An antibody against a bacterial plasmid stabilization protein

A helical surface that mixes arginines and lysines with leucine, methionine and valine poses a double problem: a binder must accommodate the charges while covering the nonpolar side chains between them. Here that surface belongs to a bacterial plasmid stabilization protein, and the binder is an antibody Fv. All structures and changes in binding are computed predictions, not measurements.

Target sequence: MEIFQTADFTKQLRKFPKDSLRLYMVQEKRFRENLRDPRLHMKKLQGLDGVYSFRVTRLYRVLFYFQSSDAVVFFAIGHRKDVYR

Starting antibody: VH: QVQLQQSGPRLVRPSQTLSLTCAISGDSVSSKYVDWSWIRQSPSRGLEWLGRTFKFDEWYEDYAVSVKSRITVNPDTSRNQFTLQLNSVTPEDTALYYCARAGGYGDSDFTVNFSYWGQGTLVTVSS VL: QSALTQPASVSGSPGQSITISCTGTSSEIEDLEELNWYQQHPDKAPKVLLYEVTERPSGVSSRFSGSKSGNTASLTISGLQAEDQADYHCSSYAENTGPVFGGGTKLTVL

The predicted pose of the binder on its target:
């Protein structure tokens, strides 16, 4: 699975808390190896067609969509209270 | 394969800076998906993670709240090592200090666990 | 206190099975999915025994197994042997503080 990241995602990631950034790296590796890894807690979002999330920590989420069957685009990362807005 | 070799003084006076070095062989301090940590152990507090450095797009550091005002962890890419500096030490900083590596690209079995440890350095803070 | 709570000591006789618990006591602890166990003999650095709750590194005996239920993880040692006498530490991540360790459990083999 090929991962693309938007400029906004990259900017958000640089502001992410450092302990959570380390855990993002672990979850990114899991996603590359098997996007169906249950530790990702992947969910399809209601109300946003084709948008999915996976968790980084209990509180933080990455939002993504499929660009193709073999490629995804990560476009947001943030606290679950805020990231869906 | 991966080995961590510690060096540094074993006696430090109160108010001085504790400085330790961890030399890395069999890996690079710049390796992806790993972090380079300092952990200490004392009878009263057990194992205590102090801080780390890691390379993502840039070098990052993060530190335990209990020491973050006094600690610095730095990579040294030219010597393939990383260091601990703990300022303004007191007798409560007396502990066995370890360096450790967590995670590893191509070493996926240990992504968030400390799989490689230095030999330990017992540091005494006393006048 | 540590955000991970372990019993201070456990004991068992050779051949028995024993269990060491590790309980998350803070909302800052992950759902224990990154829960690791370390074995530490006297005067030695800790050694990874289990990671990601249940996974054994190469070279670790199948007598060591892990599980979790709710906010408690368990290390089980079956067929207890004299060399199992050691300290056992659990570890995970706490949100906003990074890696944390339990207080440790001293296992005595009688």
């Amino acid at each position: 699975m090929e991962i693309f990241q938007t400029a906004d995602f990259t900017k958000q990631l640089r502001k992410f808390p450092k302990d959570s950034l380390r855990l993002y790296m672990v979850q990114e590796k899991r996603f590359r190896e098997n996007l169906r890894d249950p530790r990702l807690h992947m969910k399809k979002l209601q109300g946003l067609d084709g948008v999915y999330s996976f968790r980084v920590t209990r509180l933080y989420r990455v939002l993504f969509y499929f660009q193709s069957s073999d490629a995804v685009v990560f476009f947001a990362i943030g606290h679950r209270k805020d990231v869906y807005r | 394969q991966v080995q961590l070799q510690q060096s540094g003084p074993r006696l430090v006076r109160p108010s001085q800076t504790l400085s330790l070095t961890c030399a890395i062989s069999g890996d690079s301090v710049s390796s992806k998906y790993v972090d380079w940590s300092w952990i200490r152990q004392s009878p009263s507090r057990g194992l205590e993670w102090l801080g780390r450095t890691f390379k993502f797009d840039e070098w990052y550091e993060d530190y335990a709240v209990s020491v973050k005002s006094r600690i610095t962890v730095n990579p040294d890419t030219s010597r393939n090592q990383f260091t601990l500096q703990l300022n303004s030490v007191t007798p409560e900083d007396t502990a066995l200090y370890y360096c450790a590596r967590a995670g590893g690209y191509g070493d996926s079995d240990f992504t968030v666990n400390f799989s490689y440890w230095g030999q330990g350095t017992l540091v005494t803070v006393s006048s | 206190q540590s955000a991970l709570t372990q019993p201070a000591s456990v004991s068992g006789s050779p051949g028995q099975s024993i269990t060491i618990s590790c309980t998350g006591t803070s909302s800052e602890i992950e759902d224990l999915e990154e829960l690791n166990w370390y074995q530490q003999h006297p005067d030695k650095a800790p050694k990874v025994l289990l990671y990601e709750v249940t996974e054994r590194p190469s070279g670790v005996s199948s007598r060591f197994s892990g599980s979790k239920s709710g906010n408690t993880a368990s290390l089980t040692i079956s067929g207890l042997q004299a060399e199992d006498q050691a300290d056992y530490h659990c570890s995970s991540y706490a949100e906003n503080t990074g890696p944390v360790f339990g207080g440790g459990t001293k296992l005595t083999v009688l």

Antibody residues are marked HC (heavy chain) or LC (light chain) and numbered sequentially along each chain; unmarked residues are the target's. Each mutant is compared with its parent, the best design so far, and its replacements are carried forward only if it scores above that parent.

With HC Y33W and HC D107L, the modelled interface deteriorates. The parent's tyrosine, in CDR-H1, lies against target M25 and K29 and hydrogen-bonds to E28, while the aspartate only grazes K29. The mutant has no reliable predicted structure, and neither replacement can be blamed alone.

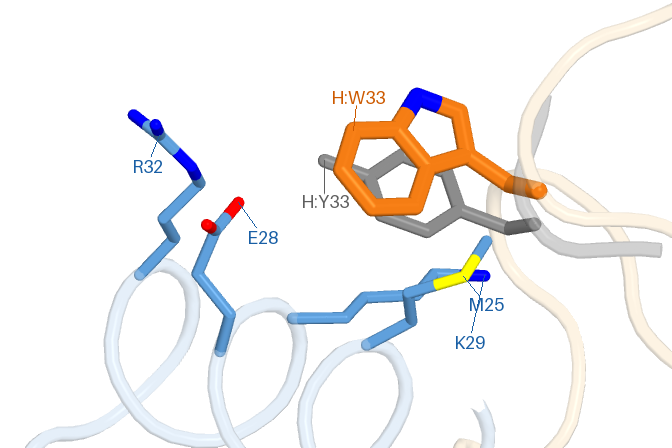
HC Y33W is laid onto the parent's pose near target M25, E28 and K29, with the old side chain gray, the new one orange and the target blue. In every panel, a dashed line is a polar contact in that particular model; the text counts only contacts that most of the models share.

The pairing of HC G103Y with LC E95H scores below the parent. It removes a CDR-L3 glutamate that forms a salt bridge with R58 and touches L59, and adds bulk near R22. Either could be costly, but the new side chains cannot be placed with confidence.

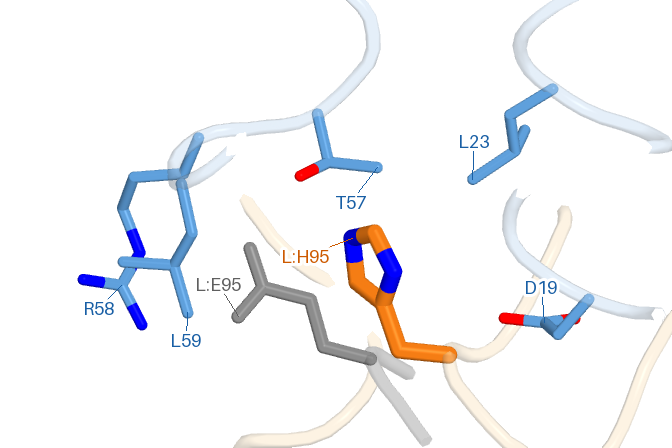
LC E95H is shown with target T57, R58 and L59.

Together, HC D57E and HC G106E are predicted to diminish binding. The parent's aspartate pairs with R14, and its glycine brushes K29. Glutamate looks compatible with both basic neighbors, and with the mutant's pose uncertain, the contacts leave the loss unexplained.

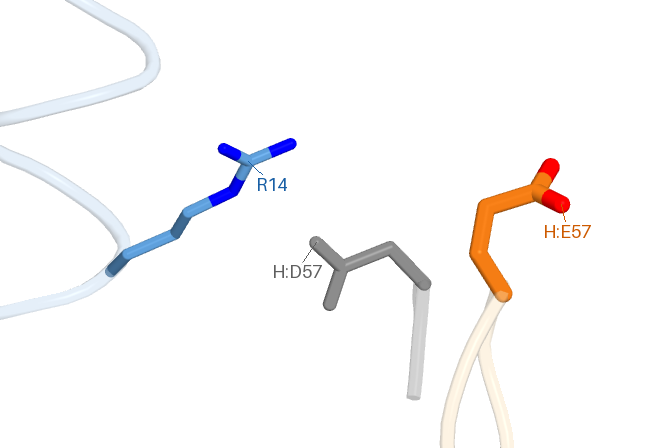
HC D57E is superimposed on the parent's pose beside target R14.

LC E95D alone scores below the parent. Aspartate keeps the charge but is one methylene shorter. No dependable pose emerges, though reaching R58 while resting on L59 may take both the length and the charge of glutamate.

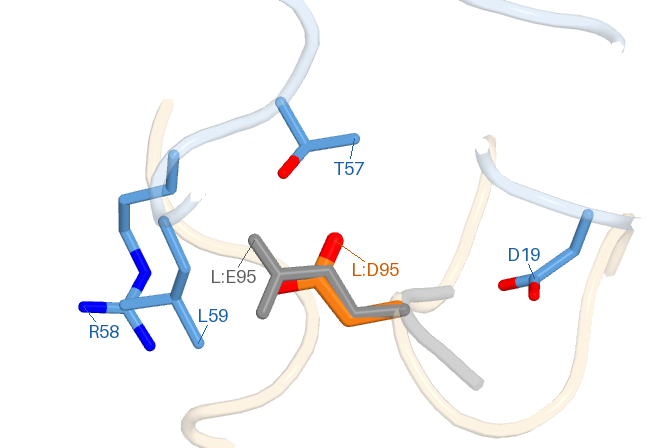
LC E95D is overlaid on the parent's pose near target R58 and L59.

The replacement HC Y33D is predicted to diminish binding. Its geometry is unresolved, but it plausibly suffers from losing the ring that covers M25 and K29, and from offering a negative charge to E28 in place of a hydrogen-bond donor.

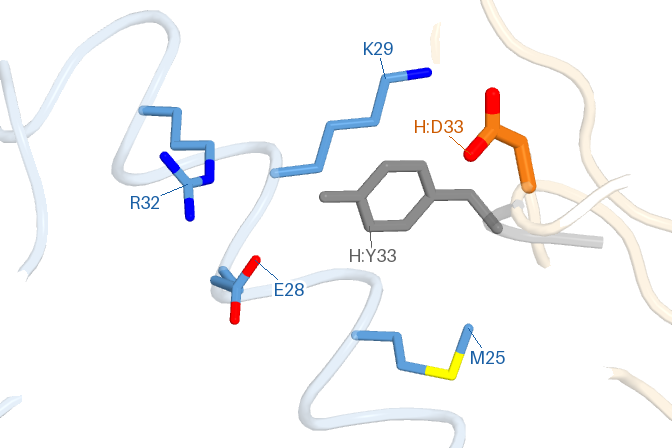
HC Y33D is set in the parent's pose among target M25, E28, K29 and R32.

With LC E52Q, in CDR-L2, the modelled interface improves. Glutamate forms salt bridges with R30 and R39, whereas glutamine lies against R39 and hydrogen-bonds to it. A neutral amide may keep a useful polar contact while costing less to strip of water. This mutant becomes the parent.

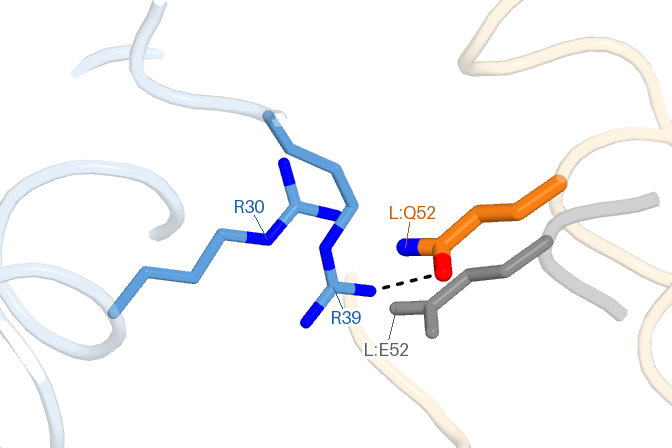
LC E52Q appears with target R30 and R39.

The mutant carrying HC F56I and LC S27D scores far below its parent. The CDR-H2 phenylalanine sits among L13, L21, Y24 and M25, while the serine scarcely reaches R58. Poorer filling of that nonpolar patch is a likely cause, although the replacements are not separated and the mutant's pose is uncertain.

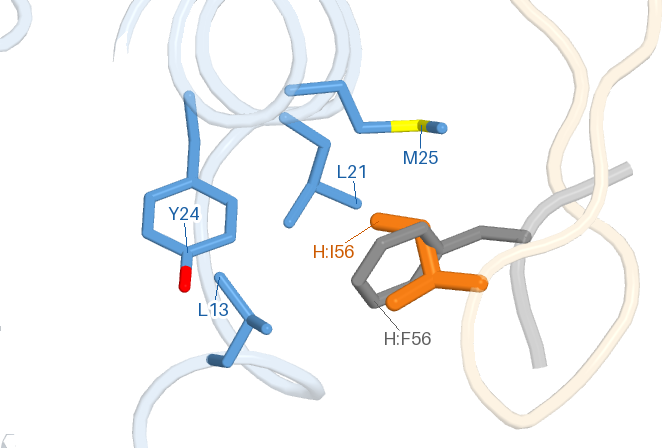
HC F56I is shown among target L13, L21, Y24 and M25.

When HC G104E accompanies LC D31L, the modelled interface deteriorates. The glycine makes only glancing contact with K29, but the aspartate has a salt bridge to R55 that leucine cannot form. Without a trustworthy pose, that loss cannot be distinguished from strain in CDR-H3.

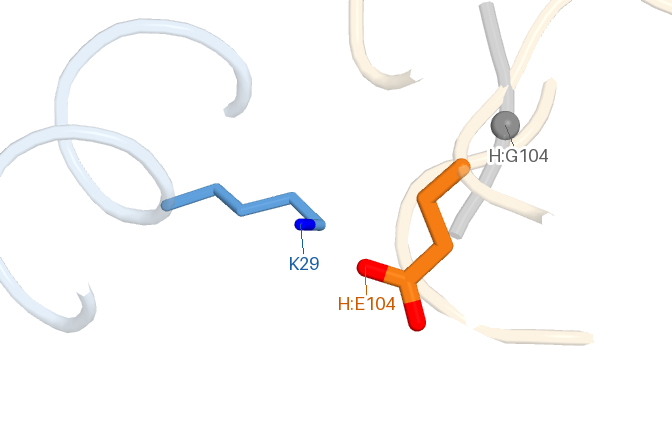
HC G104E is drawn beside target K29.

HC R52K is predicted to diminish binding sharply. The parent's arginine lies against target R22 despite their like charges. Flat guanidinium groups can stack in a way that lysine's ammonium group cannot, which may explain the loss, though the lysine is not reliably placed.

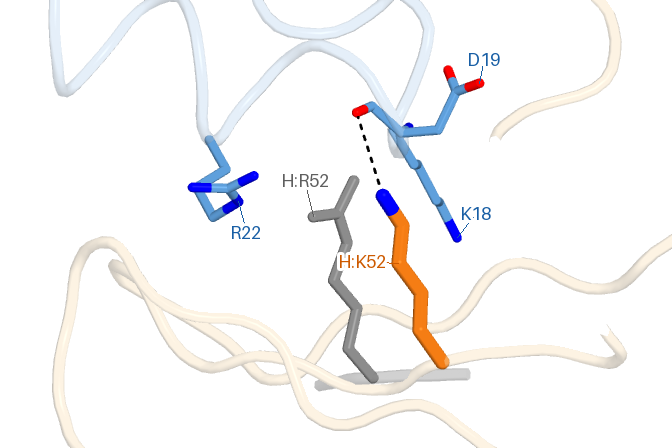
HC R52K appears with target K18, D19 and R22.

HC Y105P scores about level with the parent and is not kept. This CDR-H3 tyrosine only skims K29, and proline makes no lasting target contact. Nearby, HC F110 gains a contact with E33, to no evident net benefit.

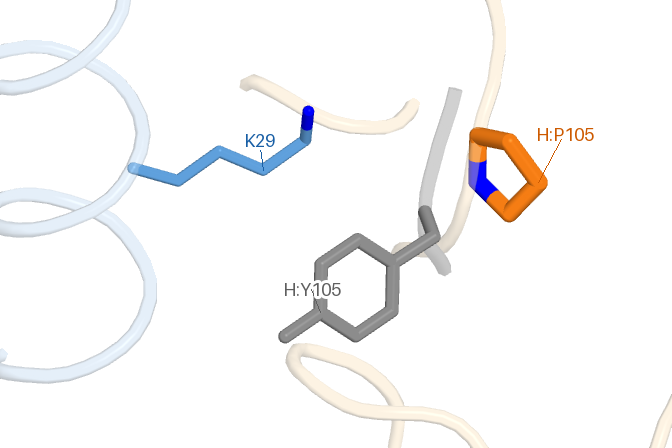
HC Y105P is shown near target K29.

With HC Y33L, the modelled interface deteriorates greatly. In this parent the tyrosine covers M25 and hydrogen-bonds to E28, with a backbone hydrogen bond to R22 as well. Leucine yields no convincing pose, suggesting that nonpolar character alone cannot stand in for the ring.

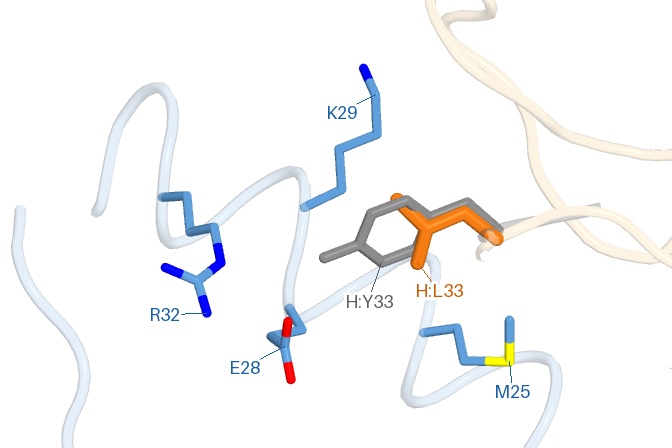
HC Y33L is laid onto the parent's pose near target M25, E28 and K29.

The combination of HC F56Y and HC D57N is predicted to boost binding. Tyrosine retains contact with L13, Y24 and M25, gives up L21, and adds hydrogen bonds to Q5 and E28. Asparagine loses the salt bridge to R14 and just grazes T10, while the links from LC D31 to R55 and LC E33 to H41 also lapse. A hydroxyl reaching the polar rim of the patch may outweigh these losses, but the credit belongs to the pair. Both are carried forward.

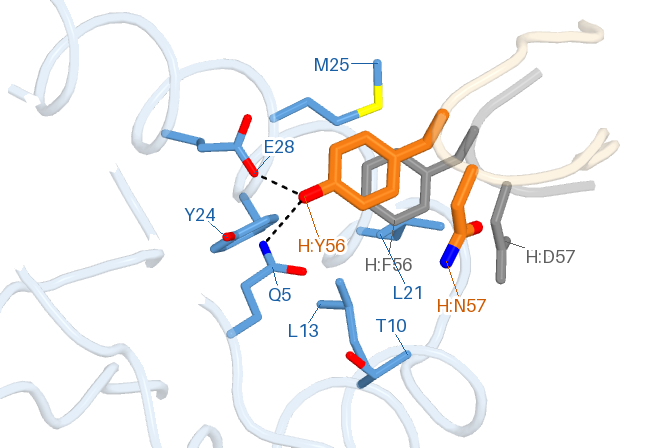
HC F56Y and HC D57N are shown with target Q5, T10, L13, Y24, M25 and E28.

HC Y33F leaves the modelled interface about as good as before. Phenylalanine loses the hydrogen bond to E28 but still covers M25 and K29, and a backbone hydrogen bond to R22 appears. Elsewhere HC E58 pairs with R14, HC F110 meets E33 and HC V112 meets L23. Set beside the other replacements here, this suggests that the six-membered ring matters more than its hydroxyl. The parent keeps tyrosine.

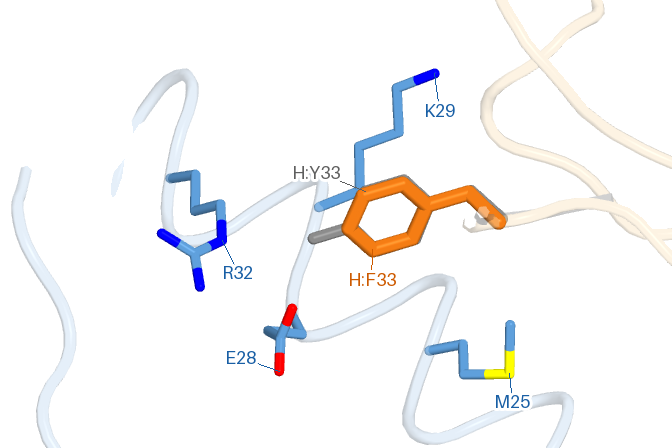
HC Y33F is drawn with target M25, E28, K29 and R32.

HC Y105P, made again in the current parent, scores above it and is retained. Neither residue holds a steady contact with the target, so the effect is probably indirect, perhaps through proline restricting CDR-H3. HC D109 now rests against K29, HC F110 gains a backbone hydrogen bond with R30, and HC E58 pairs with R14, while LC Y93 loses its bond to the D19 backbone. The value of a replacement evidently can depend on its background.

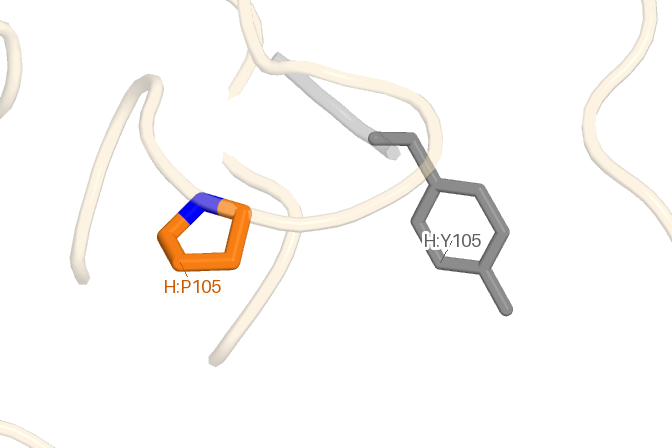
HC Y105P is shown with the old binder laid onto the new pose and no target residue close enough to draw.

With HC F54Y and HC F110I, the modelled interface deteriorates severely. Tyrosine keeps the contacts with L21 and M25 and adds R22. Isoleucine stays on K29 but exchanges R30 and E33 for V26 and a backbone hydrogen bond with R22. Contacts from HC E58 to R14, HC D109 to K29 and HC V112 to R22 disappear. A rearranged CDR-H3 may be responsible, but neither replacement is tested alone.

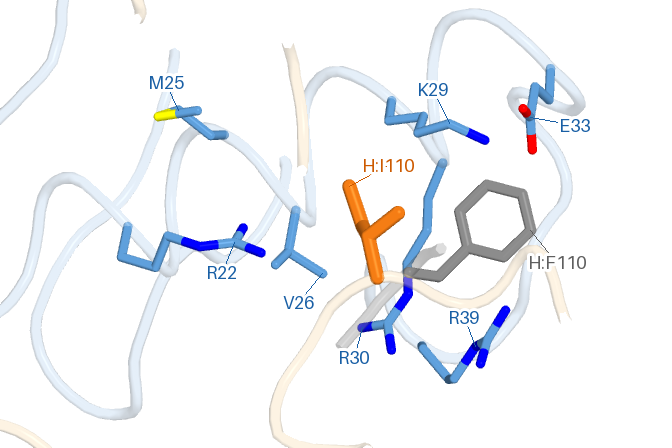
HC F110I appears with target R22, V26, K29, R30 and E33.

HC T111M scores far below the parent. Threonine touches R22 and V26 only lightly, and the mutant has no secure pose, so contacts do not explain so large a loss. The longer methionine may crowd the interface or distort the loop.

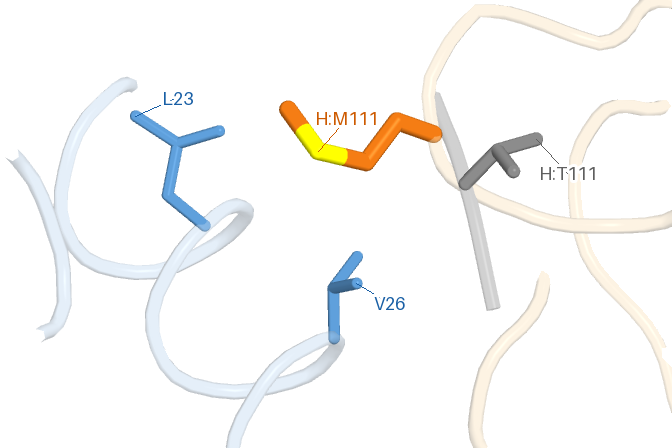
HC T111M is shown beside target L23 and V26.

HC V112I together with LC E34Y is predicted to boost binding. Isoleucine keeps valine's contacts with R22 and L23 and extends to V26. Tyrosine trades the salt bridge with R30 for contact with L23, and neighboring LC E33 takes over R30. HC F54 also reaches R22 and LC Y93 regains the D19 backbone, while HC D109 leaves K29 and HC F110 loses its bond with R30. The pair plausibly covers more nonpolar surface without stranding a charge, and both are kept.

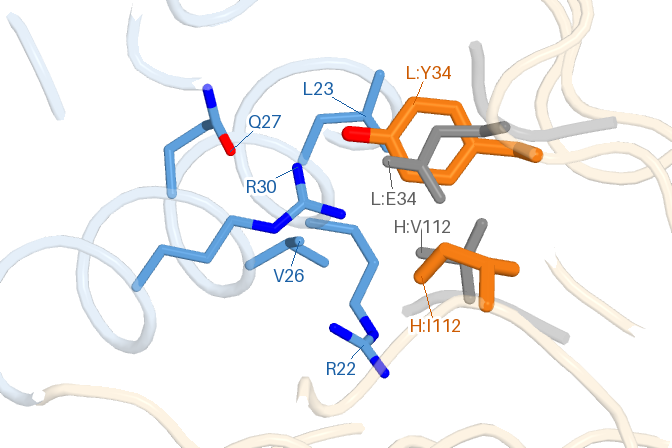
HC V112I and LC E34Y are drawn with target R22, L23, V26 and R30.

The best design thus combines LC E34Y and LC E52Q with HC F56Y, HC D57N, HC Y105P and HC V112I. It scores far above the starting antibody, and its interface is predicted with confidence.

Final antibody: VH: QVQLQQSGPRLVRPSQTLSLTCAISGDSVSSKYVDWSWIRQSPSRGLEWLGRTFKYNEWYEDYAVSVKSRITVNPDTSRNQFTLQLNSVTPEDTALYYCARAGGPGDSDFTINFSYWGQGTLVTVSS VL: QSALTQPASVSGSPGQSITISCTGTSSEIEDLEYLNWYQQHPDKAPKVLLYQVTERPSGVSSRFSGSKSGNTASLTISGLQAEDQADYHCSSYAENTGPVFGGGTKLTVL

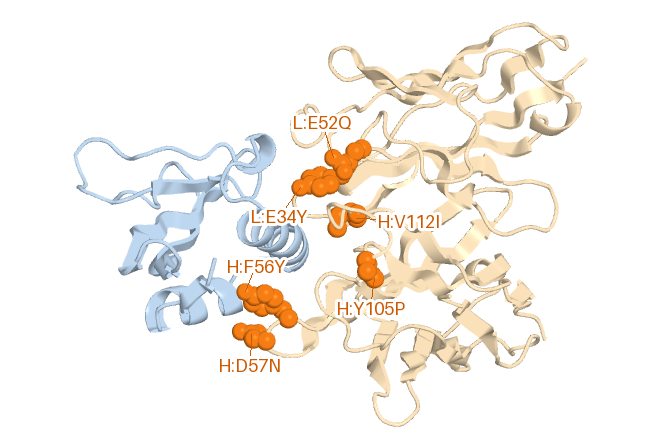
The whole final complex shows the target in pale blue and the antibody in pale orange, with side chains that differ from the start as orange spheres.

The predictions favor a binder that covers the target's exposed nonpolar side chains: tyrosine or phenylalanine at HC 33 over M25, phenylalanine at HC 54 over L21, and an aromatic ring at HC 56 against L13 and Y24, best as tyrosine accompanied by HC N57. HC I112 and LC Y34 jointly extend that cover over L23 and V26. Target R22 is held between HC D35 and HC R52, and the acidic LC D31 and LC E33 meet R55 and R30. Glutamate is preferred at LC 95, yet neutral glutamine at LC 52, so not every arginine needs a salt bridge. Proline at HC 105 helps in the later background.

The predictions disfavor leucine or aspartate at HC 33, lysine at HC 52, methionine at HC 111 and aspartate at LC 95. On the weaker evidence of paired replacements, they also argue against exchanging the rings at HC 56 and HC 110 for isoleucine. On this basic surface, shape and reach appear to count for more than added negative charge.